Designing a minibinder against a Sphingobacterium response regulator

The target is a response regulator transcription factor from Sphingobacterium, possibly a single domain of it: MIEFKSINVLFADDSEIHHLLFKALLRSKQRFNLLYCAINGKQLVDYIFQSDVIPDVCVLDLHMPVLNGIDACRQIKKSFPNIKLVGFTSSSDDQEKEEMVRAGAQRVFPKENLAGLIDYLEKESFN

The starting design is a 77-residue minibinder: NKISEDFKEVIDRLFEILEKYKEKVIKKKDPEKLKQAKQIAKNLNDLRENGEKVSIDEIIKVMEDVLRFINEFKKEQ

Co-folded model of the target and the binder:
């Protein structure tokens, strides 16, 4: 068996069902190591600042309580510019998605295309 | 393309959520939304009954239908 370098992933979304779905999808792919599922942007940011393991990628929703996805991206990029940020949102508003990219997100995927998000993460070169 | 145990848990959780919203739709006396909820419940049940033959993409599509239904119901409230 060829060993693959694990992709360390953080996920942030305020919905329990999205946590369950994301966990199920990542467990079906052996390349991923899901470090933590945050329920808002503040928990995501706090985890990154406190963790001994720096994630390769954060997948985060745009609309979250306490600290939204746009502001979370800005805070993460300020201190951790090498962490890849990927948006995952039900918003159809192109302006919000563009703002999230300006805040540091590499791509923004719709929640209806979760399979496309996972394919993107598998093909993306981390490091 | 078998359904994993994790996907069975997701399907069961979606049934629980959908049943809660069906109760709300019945109380609101919205027959069009009730018809929609019943169709989604049928699709979820088909996934559960045909689990060994269902692709991950089919599971994701039905899950997205449930989530869209819930979001639309919340916005109309």
């Amino acid at each position: 068996m060829i060993e693959f370098k694990s992709i360390n992933v953080l996920f942030a979304d305020d919905s329990e069902i999205h946590h369950l779905l994301f966990k199920a999808l990542l467990r079906s792919k052996q390349r991923f190591n899901l470090l933590y599922c945050a329920i808002n942007g503040k928990q995501l940011v706090d985890y990154i600042f406190q963790s001994d393991v720096i994630p390769d990628v954060c997948v985060l929703d745009l609309h979250m309580p306490v600290l939204n996805g746009i502001d979370a991206c800005r805070q993460i990029k300020k201190s951790f510019p090498n962490i890849k940020l990927v948006g995952f949102t039900s918003s159809s508003d192109d302006q919000e998605k563009e703002e999230m990219v300006r805040a540091g997100a590499q791509r923004v995927f719709p929640k209806e295309n979760l399979a496309g998000l996972i394919d993107y993460l598998e093909k993306e070169s981390f490091n | 393309n078998k359904i994993s145990e994790d996907f069975k848990e997701v399907i069961d959780r979606l049934f629980e959520i959908l049943e809660k919203y069906k109760e709300k739709v019945i109380k609101k006396k919205d027959p069009e939304k009730l018809k929609q909820a019943k169709q989604i419940a049928k699709n979820l049940n088909d996934l559960r009954e045909n689990g060994e033959k269902v692709s991950i993409d089919e599971i994701i599509k039905v899950m997205e239908d449930v989530l869209r239904f819930i979001n639309e119901f919340k916005k109309e409230q």

All structures here are computer models, and every effect on binding is predicted from them rather than measured.

Design 1. For N71K, predicted binding to the target is about steady. Position 71, on the binder's third helix, makes no lasting target contact as either asparagine or lysine. Elsewhere, the binder's Ile56 replaces its Ile60 against target Leu25. The starting sequence remains the working design.

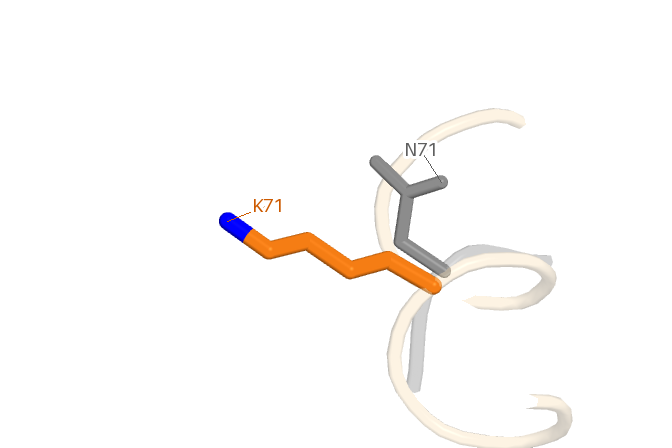
N71K, with the old binder laid onto the new pose, the old side chain gray and the new one orange; target residues would be blue, but none is close enough to draw. Dashes in these pictures mark polar contacts in a single prediction; a bond that most other predictions lack is treated as absent in the text.

Design 2. Under M63Y, predicted affinity for the target goes up sharply. Met63, on the third helix, packs against target Leu21. Tyrosine keeps that contact, adds packing against target His18 and Leu114, and hydrogen-bonds to His18. A broad ring with a polar tip probably suits this partly greasy, partly polar site. On the binder, Glu9 gains contact with target Leu20 and Ile56 with target Ser28, while Phe7 leaves target Leu25 and Lys2 approaches the like-charged target Arg27. This becomes the working design.

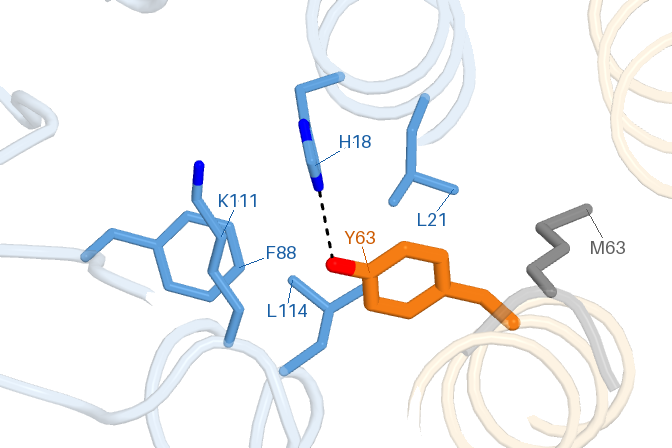
M63Y with target His18, Leu21, Phe88, Lys111 and Leu114.

Design 3. N71D is expected to weaken binding. With Tyr63 in place, the binder's Asn71 hydrogen-bonds to target Glu112. Aspartate has nearly the same shape, but it likely pays for losing the amide donor and setting a negative charge beside the glutamate. The mutation is dropped.

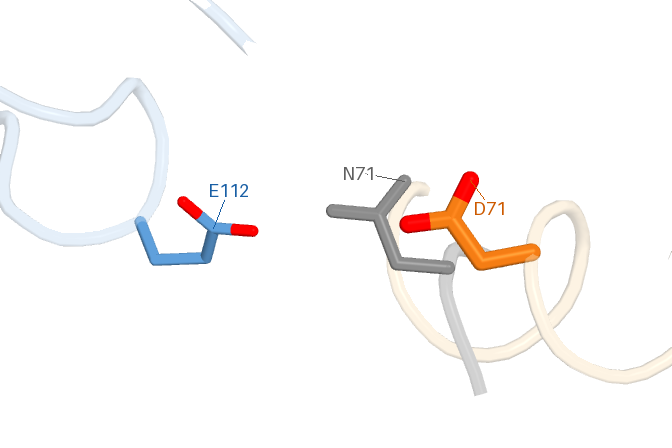
N71D with target Glu112.

Design 4. If D6Y/E64D is made, the binder is predicted to bind the target far worse, and no reliable bound arrangement emerges. Asp6, on the first helix, normally touches target Ala24 and forms a salt bridge with target Arg27. Glu64, on the third, rests against target Glu112 and hydrogen-bonds to the backbone of target Leu114 and Ala115. Tyrosine cannot form the salt bridge, and the shorter aspartate may not reach the backbone. Either could be responsible, and neither is kept.

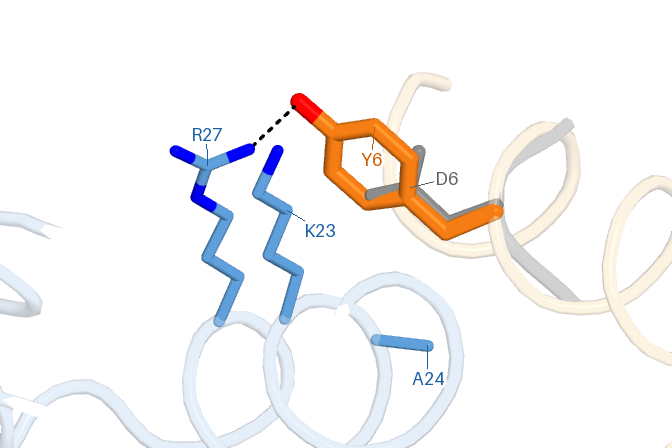
D6Y with target Lys23, Ala24 and Arg27.

Design 5. The thing to know about L67K is that it greatly weakens the predicted interaction, leaving the binder's placement uncertain. Leu67, on the third helix, lies against the target loop residues Lys111 and Glu112. Although these are charged, their side chains have hydrocarbon stems that a leucine can cover. Lysine may bring its own charge into that space and close to Lys111. Leucine stays.

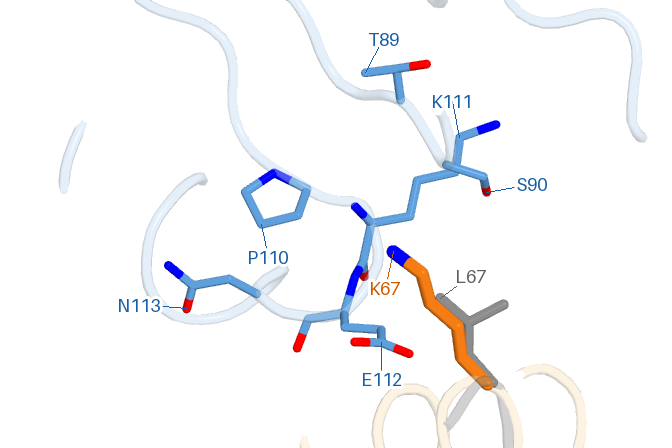
L67K laid onto the earlier design's pose, with target Thr89, Ser90, Pro110, Lys111, Glu112 and Asn113.

Design 6. For F7G, predicted binding is lower. Phe7, on the first helix, covers target Ala24, which glycine only grazes. The binder's Ile56 picks up target Leu25, but the design still falls behind. Lost packing may contribute, as may glycine's tendency to loosen a helix. Phe7 is retained.

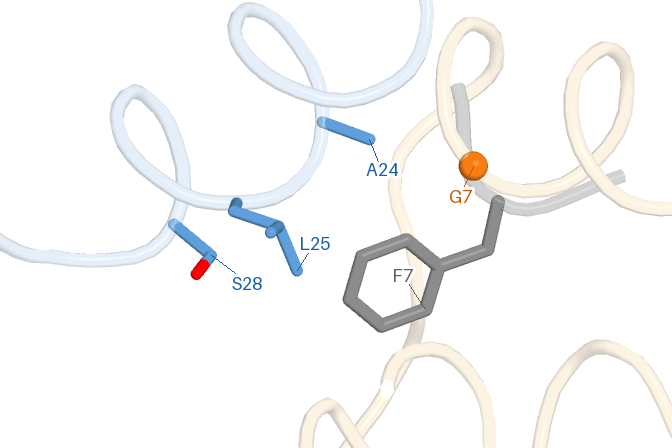
F7G with target Ala24, Leu25 and Ser28.

Design 7. Under F7K/N71D, computed affinity goes down. Lys7 makes only glancing contact with target Ala24, and Asp71 again trades a hydrogen bond to target Glu112 for a clash of charges. The binder's Ile56 again meets target Leu25. Since N71D is unfavorable by itself, this result says little about F7K. Both are discarded.

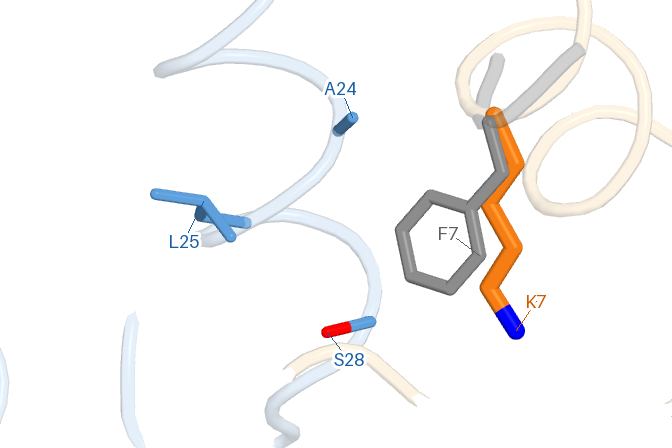
F7K with target Ala24, Leu25 and Ser28.

Design 8. I3M is expected to leave binding about as is. Ile3, at the start of the first helix, sits against target Ser28, and the longer methionine also reaches target Arg27. The added contact brings no clear gain, perhaps because it lies at the edge of the interface. The working design is unchanged.

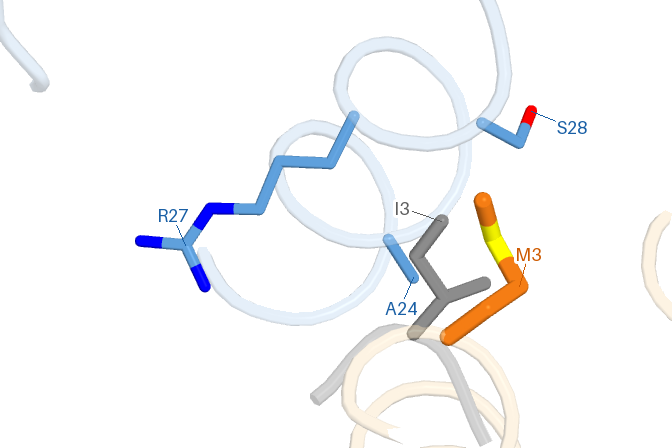
I3M with target Ala24, Arg27 and Ser28.

Design 9. If I59M is made, the model has the binder binding worse. Ile59, on the third helix, only brushes target Leu21 and Leu25, and methionine brushes Leu21 alone. The binder's Glu9 also comes near the like-charged target Glu16. These small shifts do not clearly explain the loss. Ile59 stays.

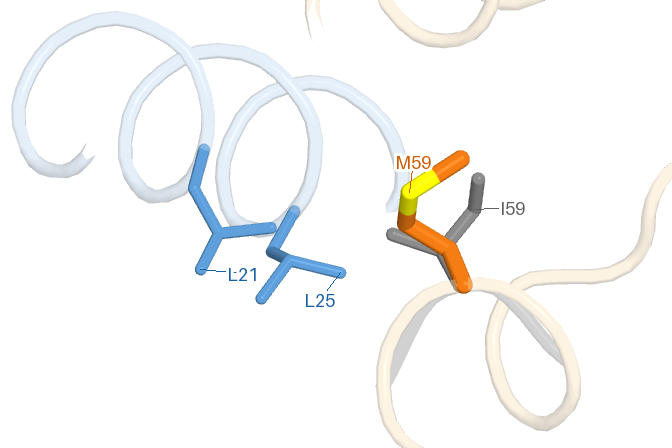
I59M with target Leu21 and Leu25.

Design 10. The thing to know about F7K/L67M is that it leaves the predicted interaction roughly alone. Lys7 has little contact with target Ala24, and Met67 lies lightly against target His18, Lys111 and Glu112. New packing elsewhere may compensate: the binder's Ile56, Tyr63 and Glu64 meet target Leu25, Phe88 and Asn113, respectively. In this combination, then, the ring at 7 is dispensable and another nonpolar residue is tolerated at 67. The pair is not adopted.

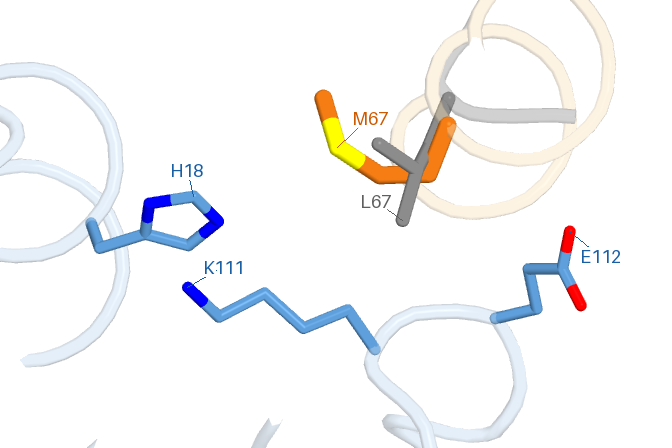
L67M with target His18, Lys111 and Glu112.

Design 11. For Y63R, predicted binding is much lower, and the model cannot settle on a complex. Arginine can form hydrogen bonds, but it probably cannot replace the tyrosine ring against target His18, Leu21 and Leu114. It would also bring a positive charge among those leucines and near target Lys111. Tyr63 remains.

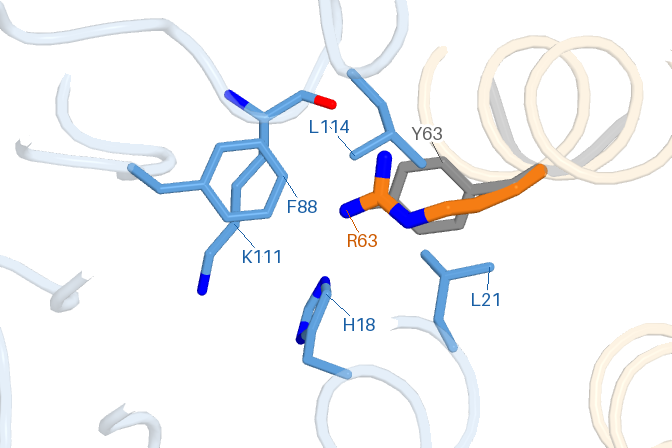
Y63R laid onto the earlier design's pose, with target His18, Leu21, Phe88, Lys111 and Leu114.

Design 12. Under I17W/Y63L, predicted affinity goes down steeply, with no dependable binding position. The binder's Ile17, on the first helix, normally meets the target's own Ile17, and tryptophan may be too bulky there. Leucine at 63 lacks both the ring and the hydroxyl that engage target His18. The two effects cannot be separated, and neither mutation goes forward.

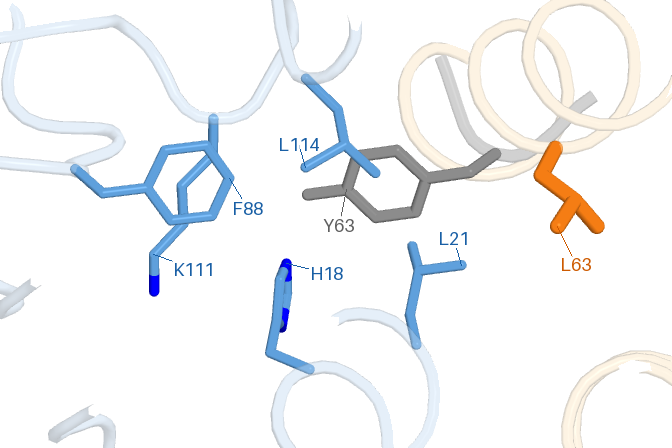
Y63L with target His18, Leu21, Phe88, Lys111 and Leu114.

Design 13. I3K/I59K is expected to weaken binding severely, and the modelled placement again becomes unreliable. Lys3 replaces the residue that rests on target Ser28 and could be repelled by target Arg27. Lys59 puts a charge where isoleucine borders the nonpolar target Leu21 and Leu25. Either or both may be at fault, and the isoleucines are kept.

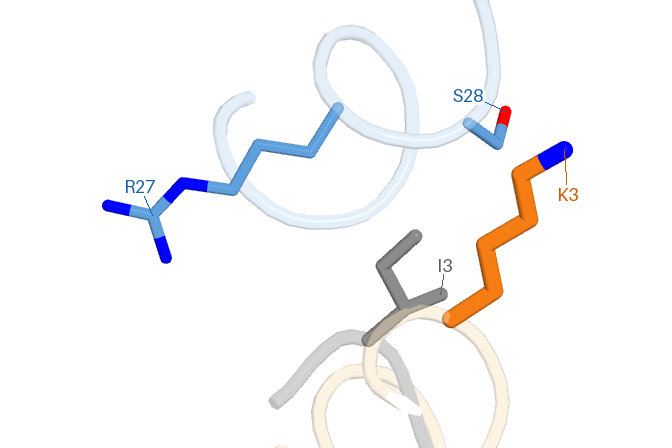
I3K with target Arg27 and Ser28.

Design 14. If R13K/Y63D is made, the binder is predicted to bind far worse. On the first helix, Lys13 preserves arginine's salt bridge to target Glu16 and its packing on target Ile17 and Leu20. Asp63 still hydrogen-bonds to target His18 and touches Leu21, but no longer packs against His18 or Leu114. The binder's Leu67 loses target Glu112, while its Ile56 and Ile59 gain target Leu25 and Leu21. The contacts point toward position 63, suggesting that a hydrogen bond without the ring is insufficient, though Y63D is not tested alone. The pair is set aside.

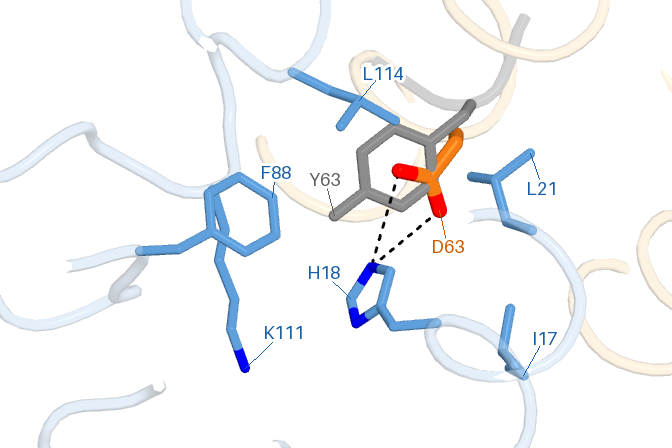
Y63D with target Ile17, His18, Leu21, Phe88, Lys111 and Leu114.

Design 15. The thing to know about L14H is that it strongly weakens the computed interaction. Leucine and histidine at this first-helix position both contact target Ile17, so the contacts do not explain the drop. A polar ring may simply be a poor partner for isoleucine, or may disturb the binder's own packing. Leu14 is retained.

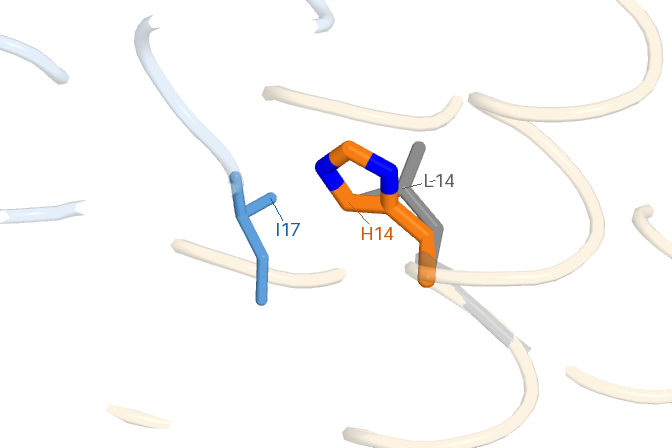
L14H with target Ile17.

Design 16. For K2S/R13K, predicted binding is higher. Lys2, in the loop before the first helix, lies against the similarly positive target Arg27, whereas serine makes no persistent contact. Lys13 keeps the salt bridge to target Glu16 and the packing on target Ile17 and Leu20, and now packs against Glu16 too. Relief of repulsion and a closer fit are both plausible, but neither mutation is tested alone. Both join M63Y in the new working design.

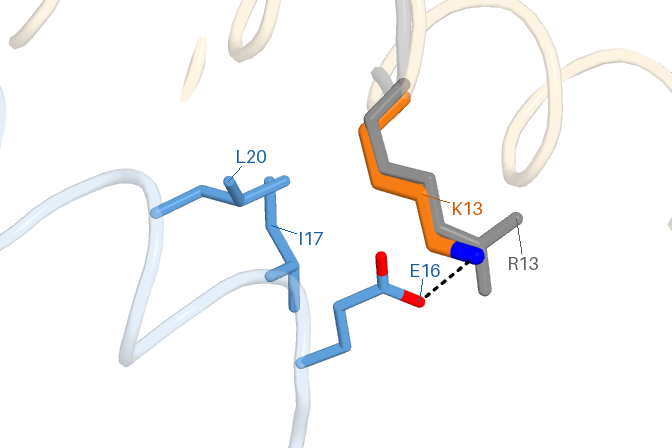
R13K with target Glu16, Ile17 and Leu20.

Design 17. Under K74R, predicted affinity holds about steady. Position 74, near the end of the third helix, stays clear of the target with either side chain, and the charge is unchanged. The mutation is not carried forward.

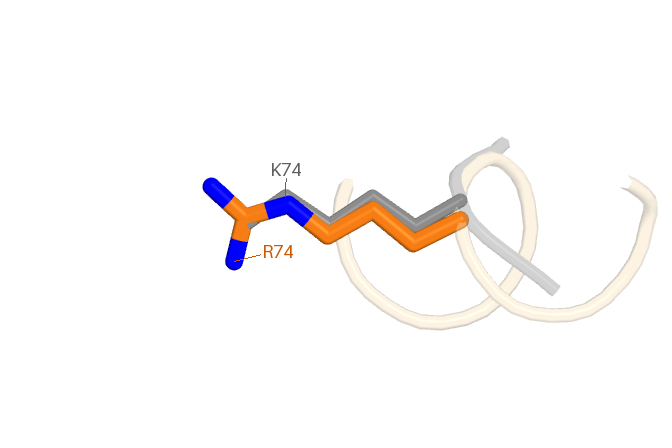
K74R, with no target residue close enough to draw.

Design 18. I17K/E64R is expected to weaken binding. The binder's Lys17 still lies against target Ile17, but Arg64 only skims target Glu112, losing the packing on Leu114 and the hydrogen bonds to the Leu114 and Ala115 backbone. Arginine cannot stand in for glutamate as an acceptor for backbone amides, which may outweigh any attraction to Glu112. The binder's Ile56 also leaves target Lys29, and its Tyr63 and Asn71 lose hydrogen bonds to the target's Lys111 backbone and Glu112, respectively. A contribution from I17K cannot be excluded, and neither mutation is kept.

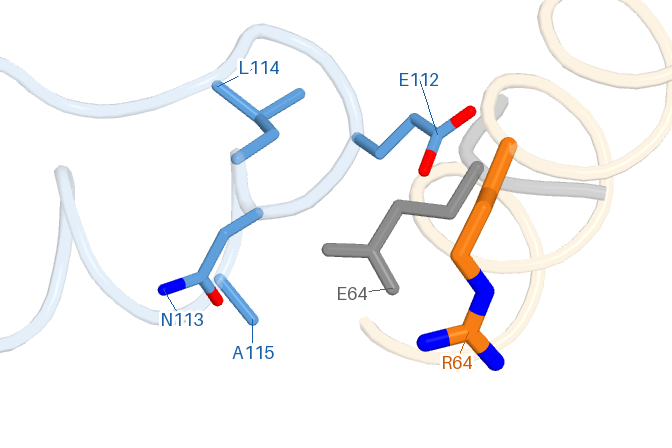
E64R with target Glu112, Asn113, Leu114 and Ala115.

The best overall is design 16, which carries K2S/R13K/M63Y and is predicted to bind far better than the starting design, with a confidently modelled interface: NSISEDFKEVIDKLFEILEKYKEKVIKKKDPEKLKQAKQIAKNLNDLRENGEKVSIDEIIKVYEDVLRFINEFKKEQ

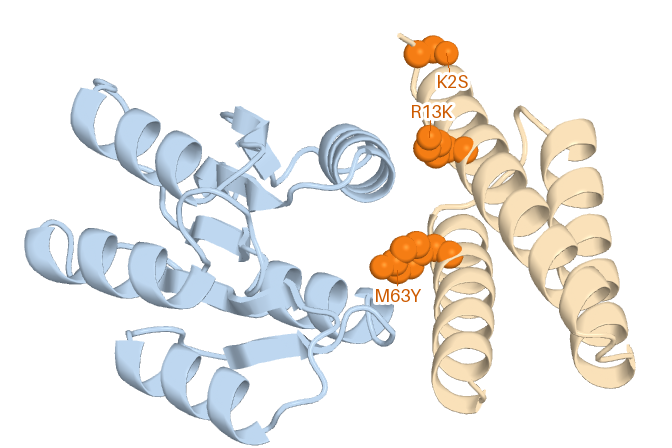
The whole final complex, with the target pale blue, the binder pale orange and the side chains that differ from the start as orange spheres.

The predictions favor a binder that lays two helices over the target's nonpolar surface and matches the polar groups around it. On the third helix, the clearest preference is for tyrosine at 63, packing against target His18, Leu21 and Leu114 and hydrogen-bonding to His18 and the Lys111 backbone. Around it, the favored residues are glutamate at 64 for the target's Leu114 and Ala115 backbone, a nonpolar residue at 67 over Lys111 and Glu112, and neutral asparagine at 71 for Glu112. Isoleucine is preferred to methionine at 59, while Ile56 and Ile60 supply further packing in the model but were never varied.

On the first helix, the favored design pairs Asp6 with target Arg27 and a positive residue at 13 with target Glu16, and covers target Ile17, Leu20, Leu21 and Ala24 with the nonpolar residues at 7, 10, 14 and 17. Positions 3 and 74 tolerate conservative changes without gain. The predictions argue against charge at 63 or 67, histidine at 14, glycine at 7 and an acid facing target Glu112 from 71. More tentatively, because these changes come only in pairs, they favor leaving Asp6 and Glu64 intact and keeping positive charge away from target Arg27.